Mutating a minibinder against a mycobacterial STAS domain protein

The starting design was a helical minibinder of 87 residues. It sat against a mostly helical patch of its target, a STAS domain-containing protein from Mycobacteriaceae, using its second and third helices and the loop between them.

Target sequence: MSLATGFPTDEPALPRERVRFATTTSARASVMIVTADGELDAANALSLGKHVEGELESASRLVVDLRGLEFFGVQGFSILHRINVMCSRYSVNWVVLAGTEVDRVLRVCDPDGGLPVANSMEAAVATVTRPPRSHLRLVTSR

Starting design: MPFSPFRERRFRRLREKYVRAMQRLLPEVPEEEIQRRLEGVMRRAAEADFSEKELAGAFNPVFRQYLEEFGKDPEEKLEELERLLRE

A model of the two together, with the target as the first chain:
């Protein structure tokens, strides 16, 4: 009997039927949008992390849209925290678009708002594409 | 479920179990600080209508934060935590 708490050290199998991921990229803003639908629990939470990690190598802006989740287990919070650490390390502007299930968990696990959260896709995209203010006085050659 | 007194007792027992296990793996942290942090999680979990299983999972981020602060291997220490909790 494994003492593992769902940590996927050597197990590659993920029950994709209960959760589905999709990745799209905004053509204009180069924003990567990862969308999850279904149920995210201990058995498949690592698949979200792996899916995002594979995309971070080529992205500077990420939205993780979790509004379609019908269930979000507390183990999913650990994956969001891991994503936050990865994005910070690689200088990726990111935000999570939380729905009811995710908000419920964040109220318990992230009471101080350490994770970046947005309330609409429009706000999420705006947040991750916001330009640095130092470039507002660029000298043009035209 | 209307069982506030029974749920509170189960929540407190679980919290106490986690405090003891975490204290053994984090001797650098005063027990009182661990107790305060897990009490906060427990209170918020009760307000959010968490199950006991959900509460158990909600304590792990607190432990992980300390592991990061002290530079300890999170995967190794989480396995040790799980073992202690099963005793």
């Amino acid at each position: 009997m494994s003492l593992a708490t769902g940590f996927p050290t050597d197990e590659p199998a993920l029950p994709r039927e209960r959760v589905r991921f999709a990745t799209t990229t905004s053509a204009r803003a180069s924003v990567m949008i990862v969308t999850a639908d279904g149920e995210l629990d201990a058995a498949n939470a690592l698949s979200l992390g792996k899916h995002v990690e594979g995309e971070l190598e080529s992205a500077s802006r990420l939205v993780v849209d979790l509004r379609g989740l019908e269930f979000f287990g507390v183990q999913g919070f650990s994956i969001l925290h891991r994503i936050n650490v990865m994005c910070s390390r690689y200088s990726v502007n990111w935000v999570v678009l939380a729905g009811t299930e995710v908000d419920r968990v964040l109220r318990v696990c992230d009471p101080d708002g350490g994770l970046p959260v947005a309330n609409s896709m429009e706000a999420a995209v705006a947040t991750v594409t916001r330009p640095p203010r130092s470039h507002l006085r660029l000298v043009t050659s035209r | 479920m209307p069982f506030s007194p029974f749920r509170e007792r189960r929540f407190r027992r679980l919290r106490e179990k986690y405090v003891r296990a975490m204290q053994r793996l984090l001797p650098e942290v005063p027990e009182e600080e661990i107790q305060r942090r897990l009490e906060g999680v427990m209170r918020r979990a009760a307000e959010a209508d968490f199950s006991e299983k959900e509460l158990a999972g909600a304590f792990n981020p607190v432990f992980r934060q300390y592991l990061e602060e002290f530079g300890k291997d999170p995967e190794e220490k989480l396995e040790e935590l799980e073992r202690l909790l099963r005793e």

From the binder's loop, Phe50 nestled among target residues Val74, Arg104, Val105 and Val108. On helix 2, Arg44 lay against target Val108 and Pro111 and hydrogen-bonded to the Val108 backbone. Target Arg104 was held by a hydrogen bond to the backbone of binder Ala48 and a salt bridge with Glu54 on helix 3. Further along that helix, Pro61 met target Phe77.

All structures and binding changes described here were computed, not measured in the lab.

The first design, p.Pro61Ile, was predicted to bind more tightly. Isoleucine kept proline's contact with target Phe77 and also reached Val74. A larger hydrophobic side chain probably covered this greasy patch better, and removing proline may also have steadied helix 3. The mutation was carried forward.

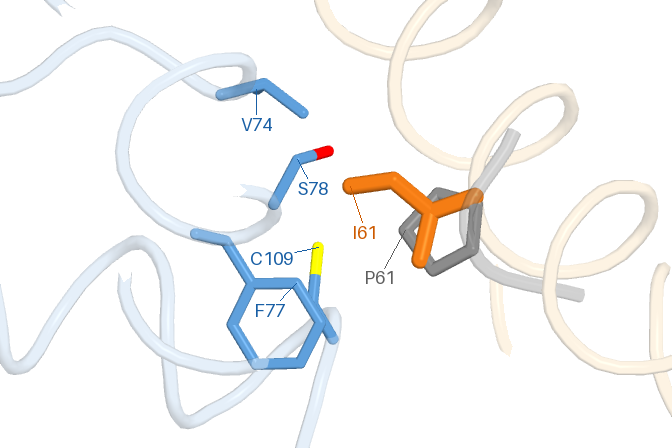
The p.Pro61Ile site, with the old side chain in gray, the new one in orange, and target Val74, Phe77, Ser78 and Cys109 in blue. Here and below, any dashes link polar atoms that lie close in one sampled model; some don't hold up in repeat predictions, and the text doesn't count them.

With p.Arg44Lys/p.Phe50Asp, predicted affinity was far lower than for the best design so far. Arg44 had been bonding to the target backbone at both Arg107 and Val108, and Phe50 had sat among valines, where a charged aspartate would be costly to bury. No reliable pose emerged to show which change mattered.

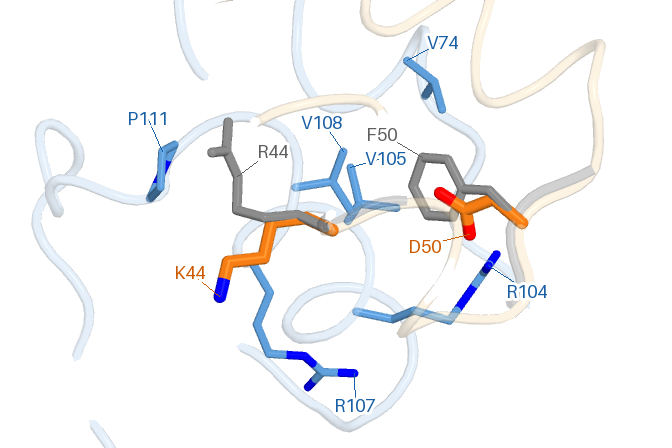
The p.Arg44Lys/p.Phe50Asp variant laid onto the earlier pose, near target Val74, Arg104, Val108 and Pro111.

Predicted affinity was essentially unchanged by p.Val29Ile. Neither side chain made lasting contact with the target from this binder loop, and valine stayed.

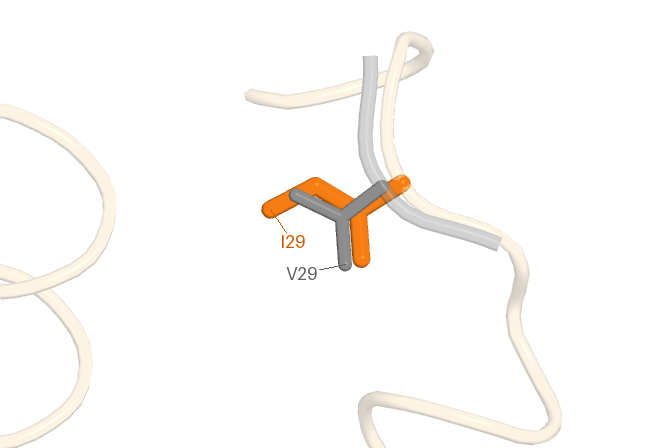
The p.Val29Ile site, with no target residue close enough to draw.

The p.Phe50Asp/p.Ile61Trp design was predicted to bind far more weakly. It replaced the ring among the target's valines with a charge and enlarged the side chain facing target Val74 and Phe77. Either could have hurt, but the complex was too uncertain to interpret.

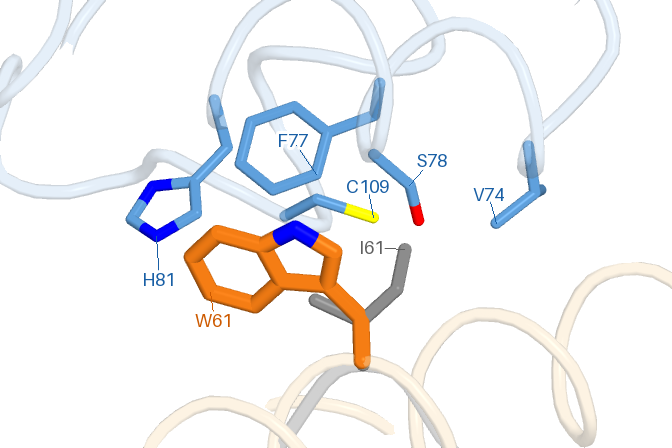
The p.Ile61Trp mutation laid onto the earlier pose, near target Val74, Phe77 and His81.

For p.Arg44Glu/p.Glu54Asp, predicted affinity was much lower. Glu44 only grazed target Arg107 and Val108, without arginine's hydrogen bonds. The shorter Asp54 gave up the salt bridge to target Arg104, instead touching Gly73 and Val74 and bonding to the latter's backbone. Binder Ala48 gained packing against target Arg104, and Ile61 shifted from target Val74 to Cys109, apparently without making up the losses.

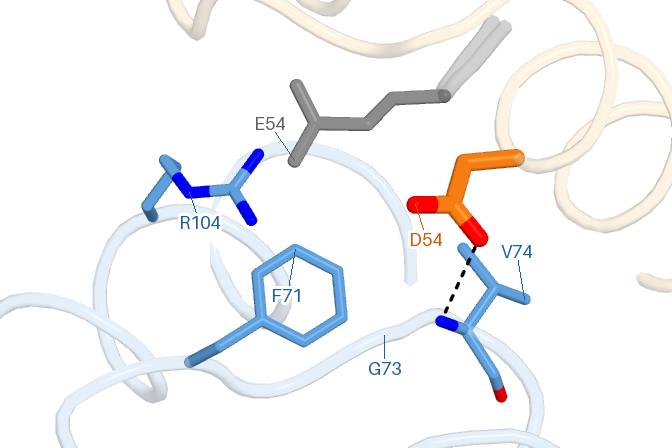
The p.Glu54Asp site with target Phe71, Gly73, Val74 and Arg104.

The design carrying p.Arg44Ala/p.Glu54Pro was predicted to bind much more weakly and could not be placed with confidence. Alanine lacks arginine's hydrogen-bonding tip, while proline cannot form a salt bridge with target Arg104 and may have disturbed helix 3.

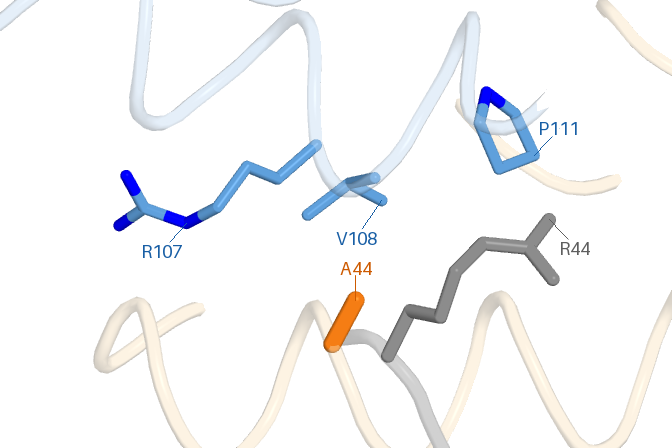
The p.Arg44Ala site with target Arg107, Val108 and Pro111.

On its own, p.Phe50Gln lowered predicted affinity sharply, leaving no dependable pose. A flexible, polar amide was presumably a poor substitute for a flat, nonpolar ring against target Val74, Val105 and Val108.

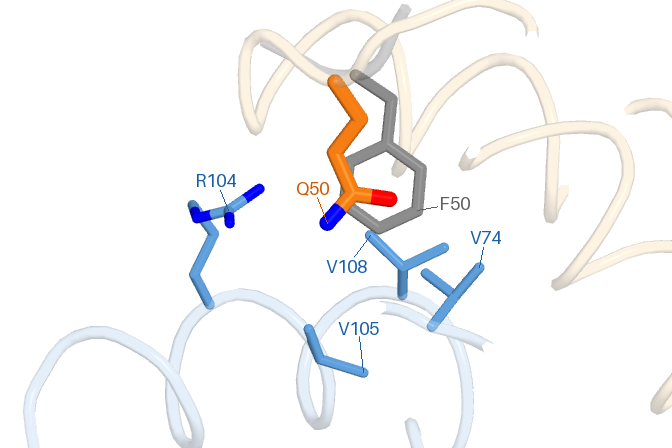
The p.Phe50Gln site with target Val74, Arg104, Val105 and Val108.

Combining p.Phe50Trp/p.Gln65Val gave far lower predicted affinity. Tryptophan still met the target's valines but no longer its Arg104, which also lost the hydrogen bond to binder Ala48. Position 65 on helix 3 merely went from brushing target Phe77 to brushing His81. The larger ring may have displaced Arg104, though the mutations were not separated.

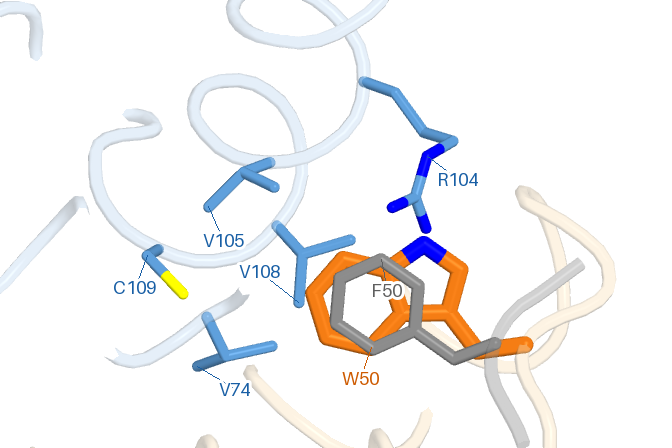
The p.Phe50Trp site with target Val74, Arg104, Val105 and Val108.

The p.Phe50Tyr/p.Glu54Arg design was predicted to bind more weakly. Tyrosine kept target Val74 and Val108 and bonded to the Arg104 backbone, but lost the packing against Arg104 and Val105. Arg54 reached the backbone of target Phe72, yet put a positive charge beside Arg104 where the salt bridge had been. Binder Ile61 also lost target Val74. Repulsion and poorer packing plausibly outweighed the new bonds.

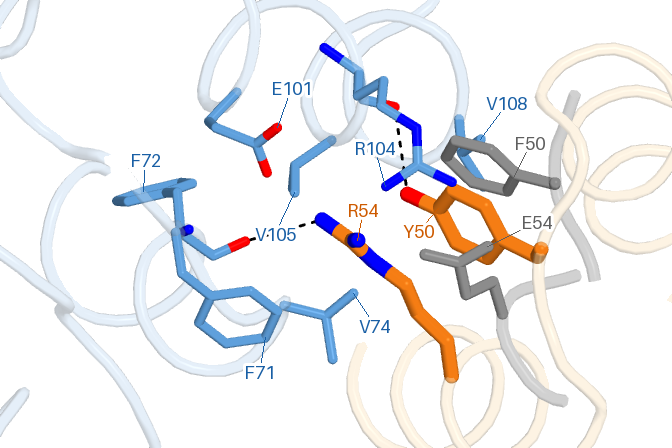
The p.Phe50Tyr/p.Glu54Arg sites with target Phe72, Val74, Arg104 and Val108.

Predicted affinity fell steeply with p.Arg44Trp/p.Ile61Val. A rigid ring replaced the arginine that had bonded to the target backbone, and the side chain facing target Val74 and Phe77 became shorter. Without a trustworthy pose, the new contacts were unknown.

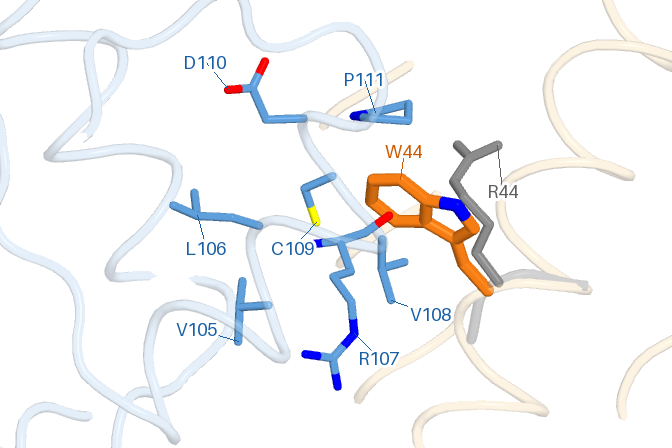
The p.Arg44Trp mutation laid onto the earlier pose, near target Arg107, Val108 and Pro111.

With p.Arg44Asp/p.Gln65Glu, the binder was predicted to bind far more weakly. Asp44 touched target Val108 but lost Pro111 and the backbone hydrogen bonds, as expected of a short acid with no hydrogen to donate. Glu65 lost glutamine's faint contact with target Phe77, while binder Ile61 gained target Cys109.

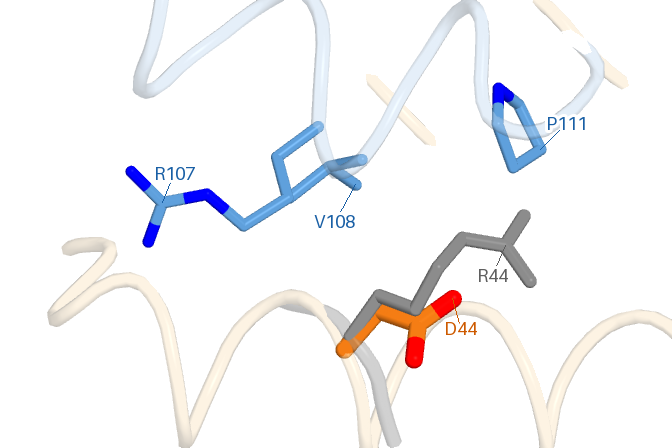
The p.Arg44Asp site with target Arg107, Val108 and Pro111.

The pair p.Arg44Lys/p.Glu68Arg had much lower predicted affinity. Lysine preserved the charge and the packing against target Val108, but neither the backbone bonds nor the Pro111 contact. On helix 3, Glu68 had skimmed target His81 and Val85, whereas Arg68 skimmed only His81. Binder Ile61 again picked up target Cys109.

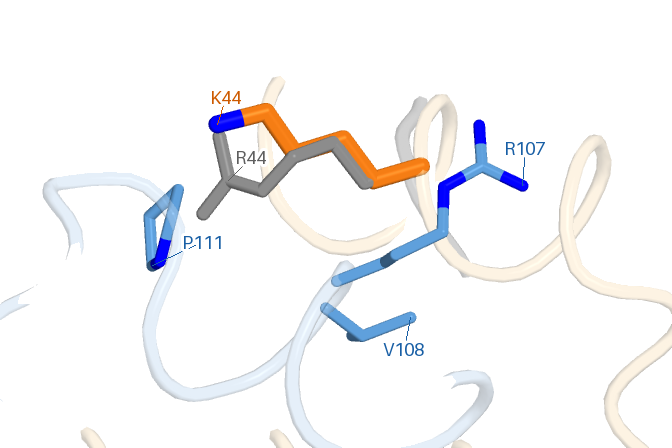
The p.Arg44Lys site with target Arg107, Val108 and Pro111.

The p.Phe11Trp/p.Asn60Glu design was predicted to bind more tightly and became the best design so far. Neither position 11 on helix 1 nor position 60 on helix 3 steadily touched the target, before or after, so the contacts did not explain the gain. Neither mutation could be credited alone, and both were carried forward with Ile61.

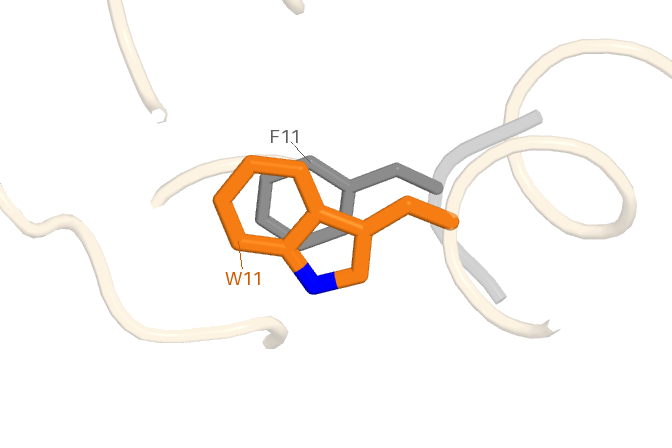
The p.Phe11Trp site, with no target residue close enough to draw.

On this background, p.Arg44Lys alone made predicted affinity far lower. Arg44 had been lying against target Val108 and Pro111 and bonding to the Val108 backbone. Lysine kept the packing but lost the bond, suggesting that positive charge could not stand in for the reach and geometry of arginine's guanidinium group.

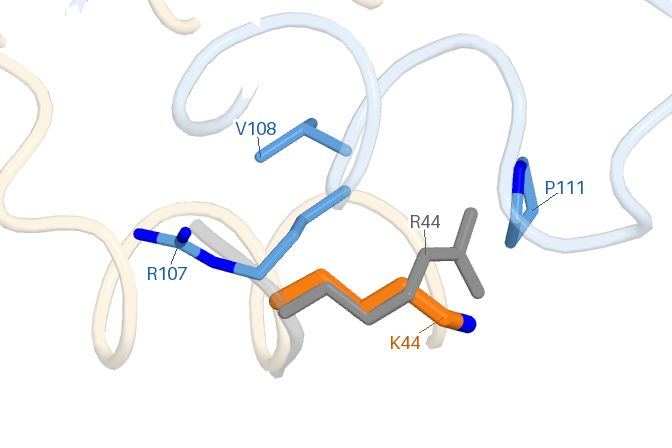
The p.Arg44Lys mutation beside target Arg107, Val108 and Pro111.

Reversing the charge with p.Arg44Glu gave a design predicted to bind much more weakly. Glutamate still touched target Val108 but lost Pro111 and the hydrogen bond. Its carboxylate was probably a poor partner for a backbone carbonyl, since both are acceptors.

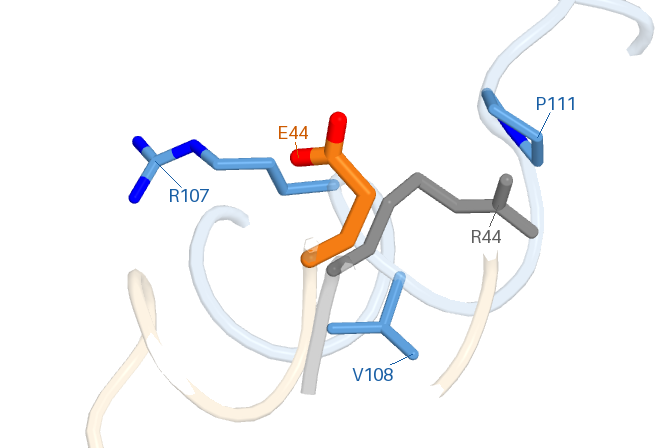
The p.Arg44Glu mutation beside target Arg107, Val108 and Pro111.

Predicted affinity was far lower with p.Arg44Tyr. The ring rested against target Val108 and Pro111 as arginine had, but made no backbone bond, implying that packing was not enough here.

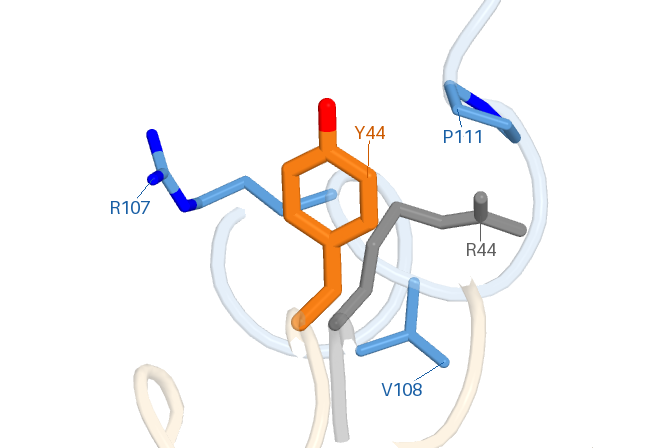
The p.Arg44Tyr mutation beside target Arg107, Val108 and Pro111.

The p.Arg44Met/p.Phe50Trp design was predicted to bind much more weakly, and in a different pose. Met44 lay against target Gln75 and Ser78 instead of Val108 and Pro111, while Trp50 sat away from the valines, on target Phe77, Ser78 and His81. Changing both anchors apparently unseated the original arrangement.

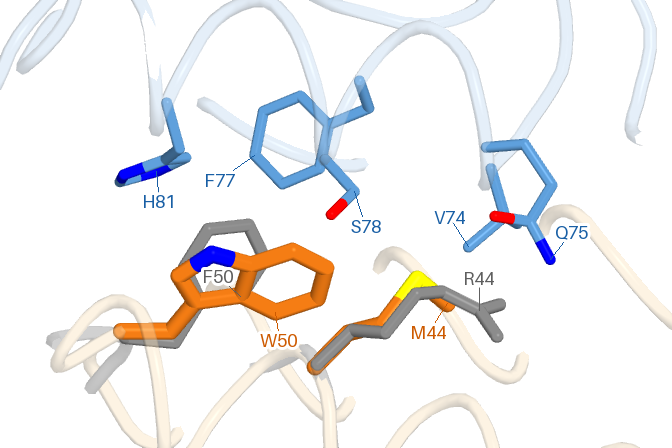
The p.Arg44Met/p.Phe50Trp sites, with the old binder laid onto the new pose, near target Gln75, Phe77, Ser78 and His81.

For p.Arg44Val, predicted affinity was far lower. Valine touched target Arg107 and Val108, but lost Pro111 and could not supply the backbone bond. Binder Ala48 also lost its bond to target Arg104, so the effect seemed to spread along helix 2.

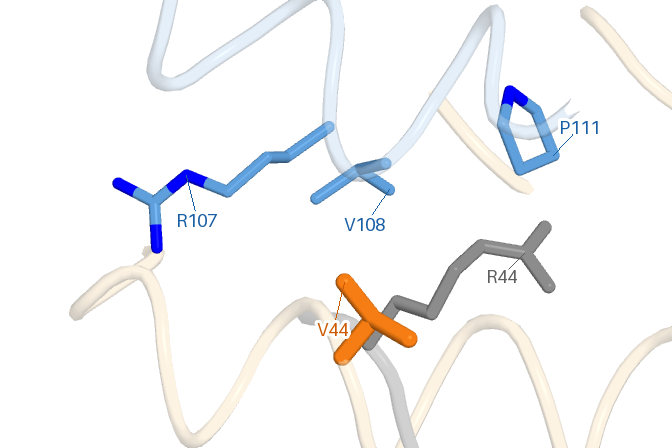
The p.Arg44Val mutation beside target Arg107, Val108 and Pro111.

The best design overall carried p.Phe11Trp/p.Asn60Glu/p.Pro61Ile, with higher predicted affinity than the start and a confidently modelled interface. It retained the original contacts, and Ile61 lay against target Val74, Phe77 and Cys109. In addition, the backbone of binder Asp49 bonded to target Arg104, binder Glu54 touched target Val74, and binder Glu68 hydrogen-bonded to target His81.

Final design: MPFSPFRERRWRRLREKYVRAMQRLLPEVPEEEIQRRLEGVMRRAAEADFSEKELAGAFEIVFRQYLEEFGKDPEEKLEELERLLRE

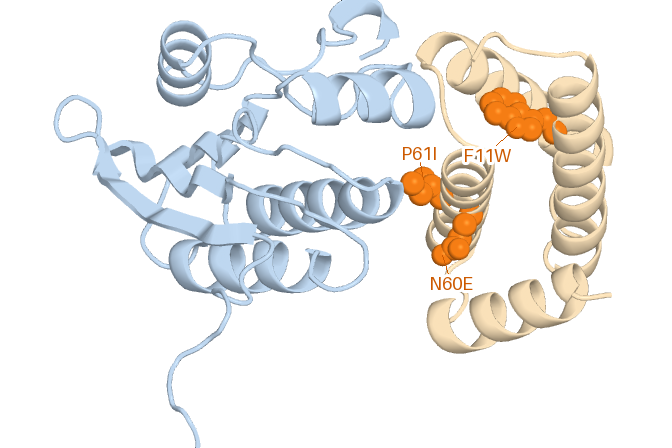
The final complex, with the target in pale blue, the binder in pale orange and the side chains that differ from the start as orange spheres.

For this target, the predictions favored a binder with arginine at 44, bonding to the backbone of target Val108, and phenylalanine at 50, fitted among target Val74, Arg104, Val105 and Val108. They preferred isoleucine to proline at 61, facing target Val74 and Phe77. Glutamate at 54 appeared to suit target Arg104, although it was only ever changed alongside another residue, and binder Trp11 and Glu60 were favored as a pair without steady target contact. The changes they argued against were replacing Arg44, even with lysine, making position 50 polar and, less certainly, enlarging its ring or giving up the salt bridge to target Arg104.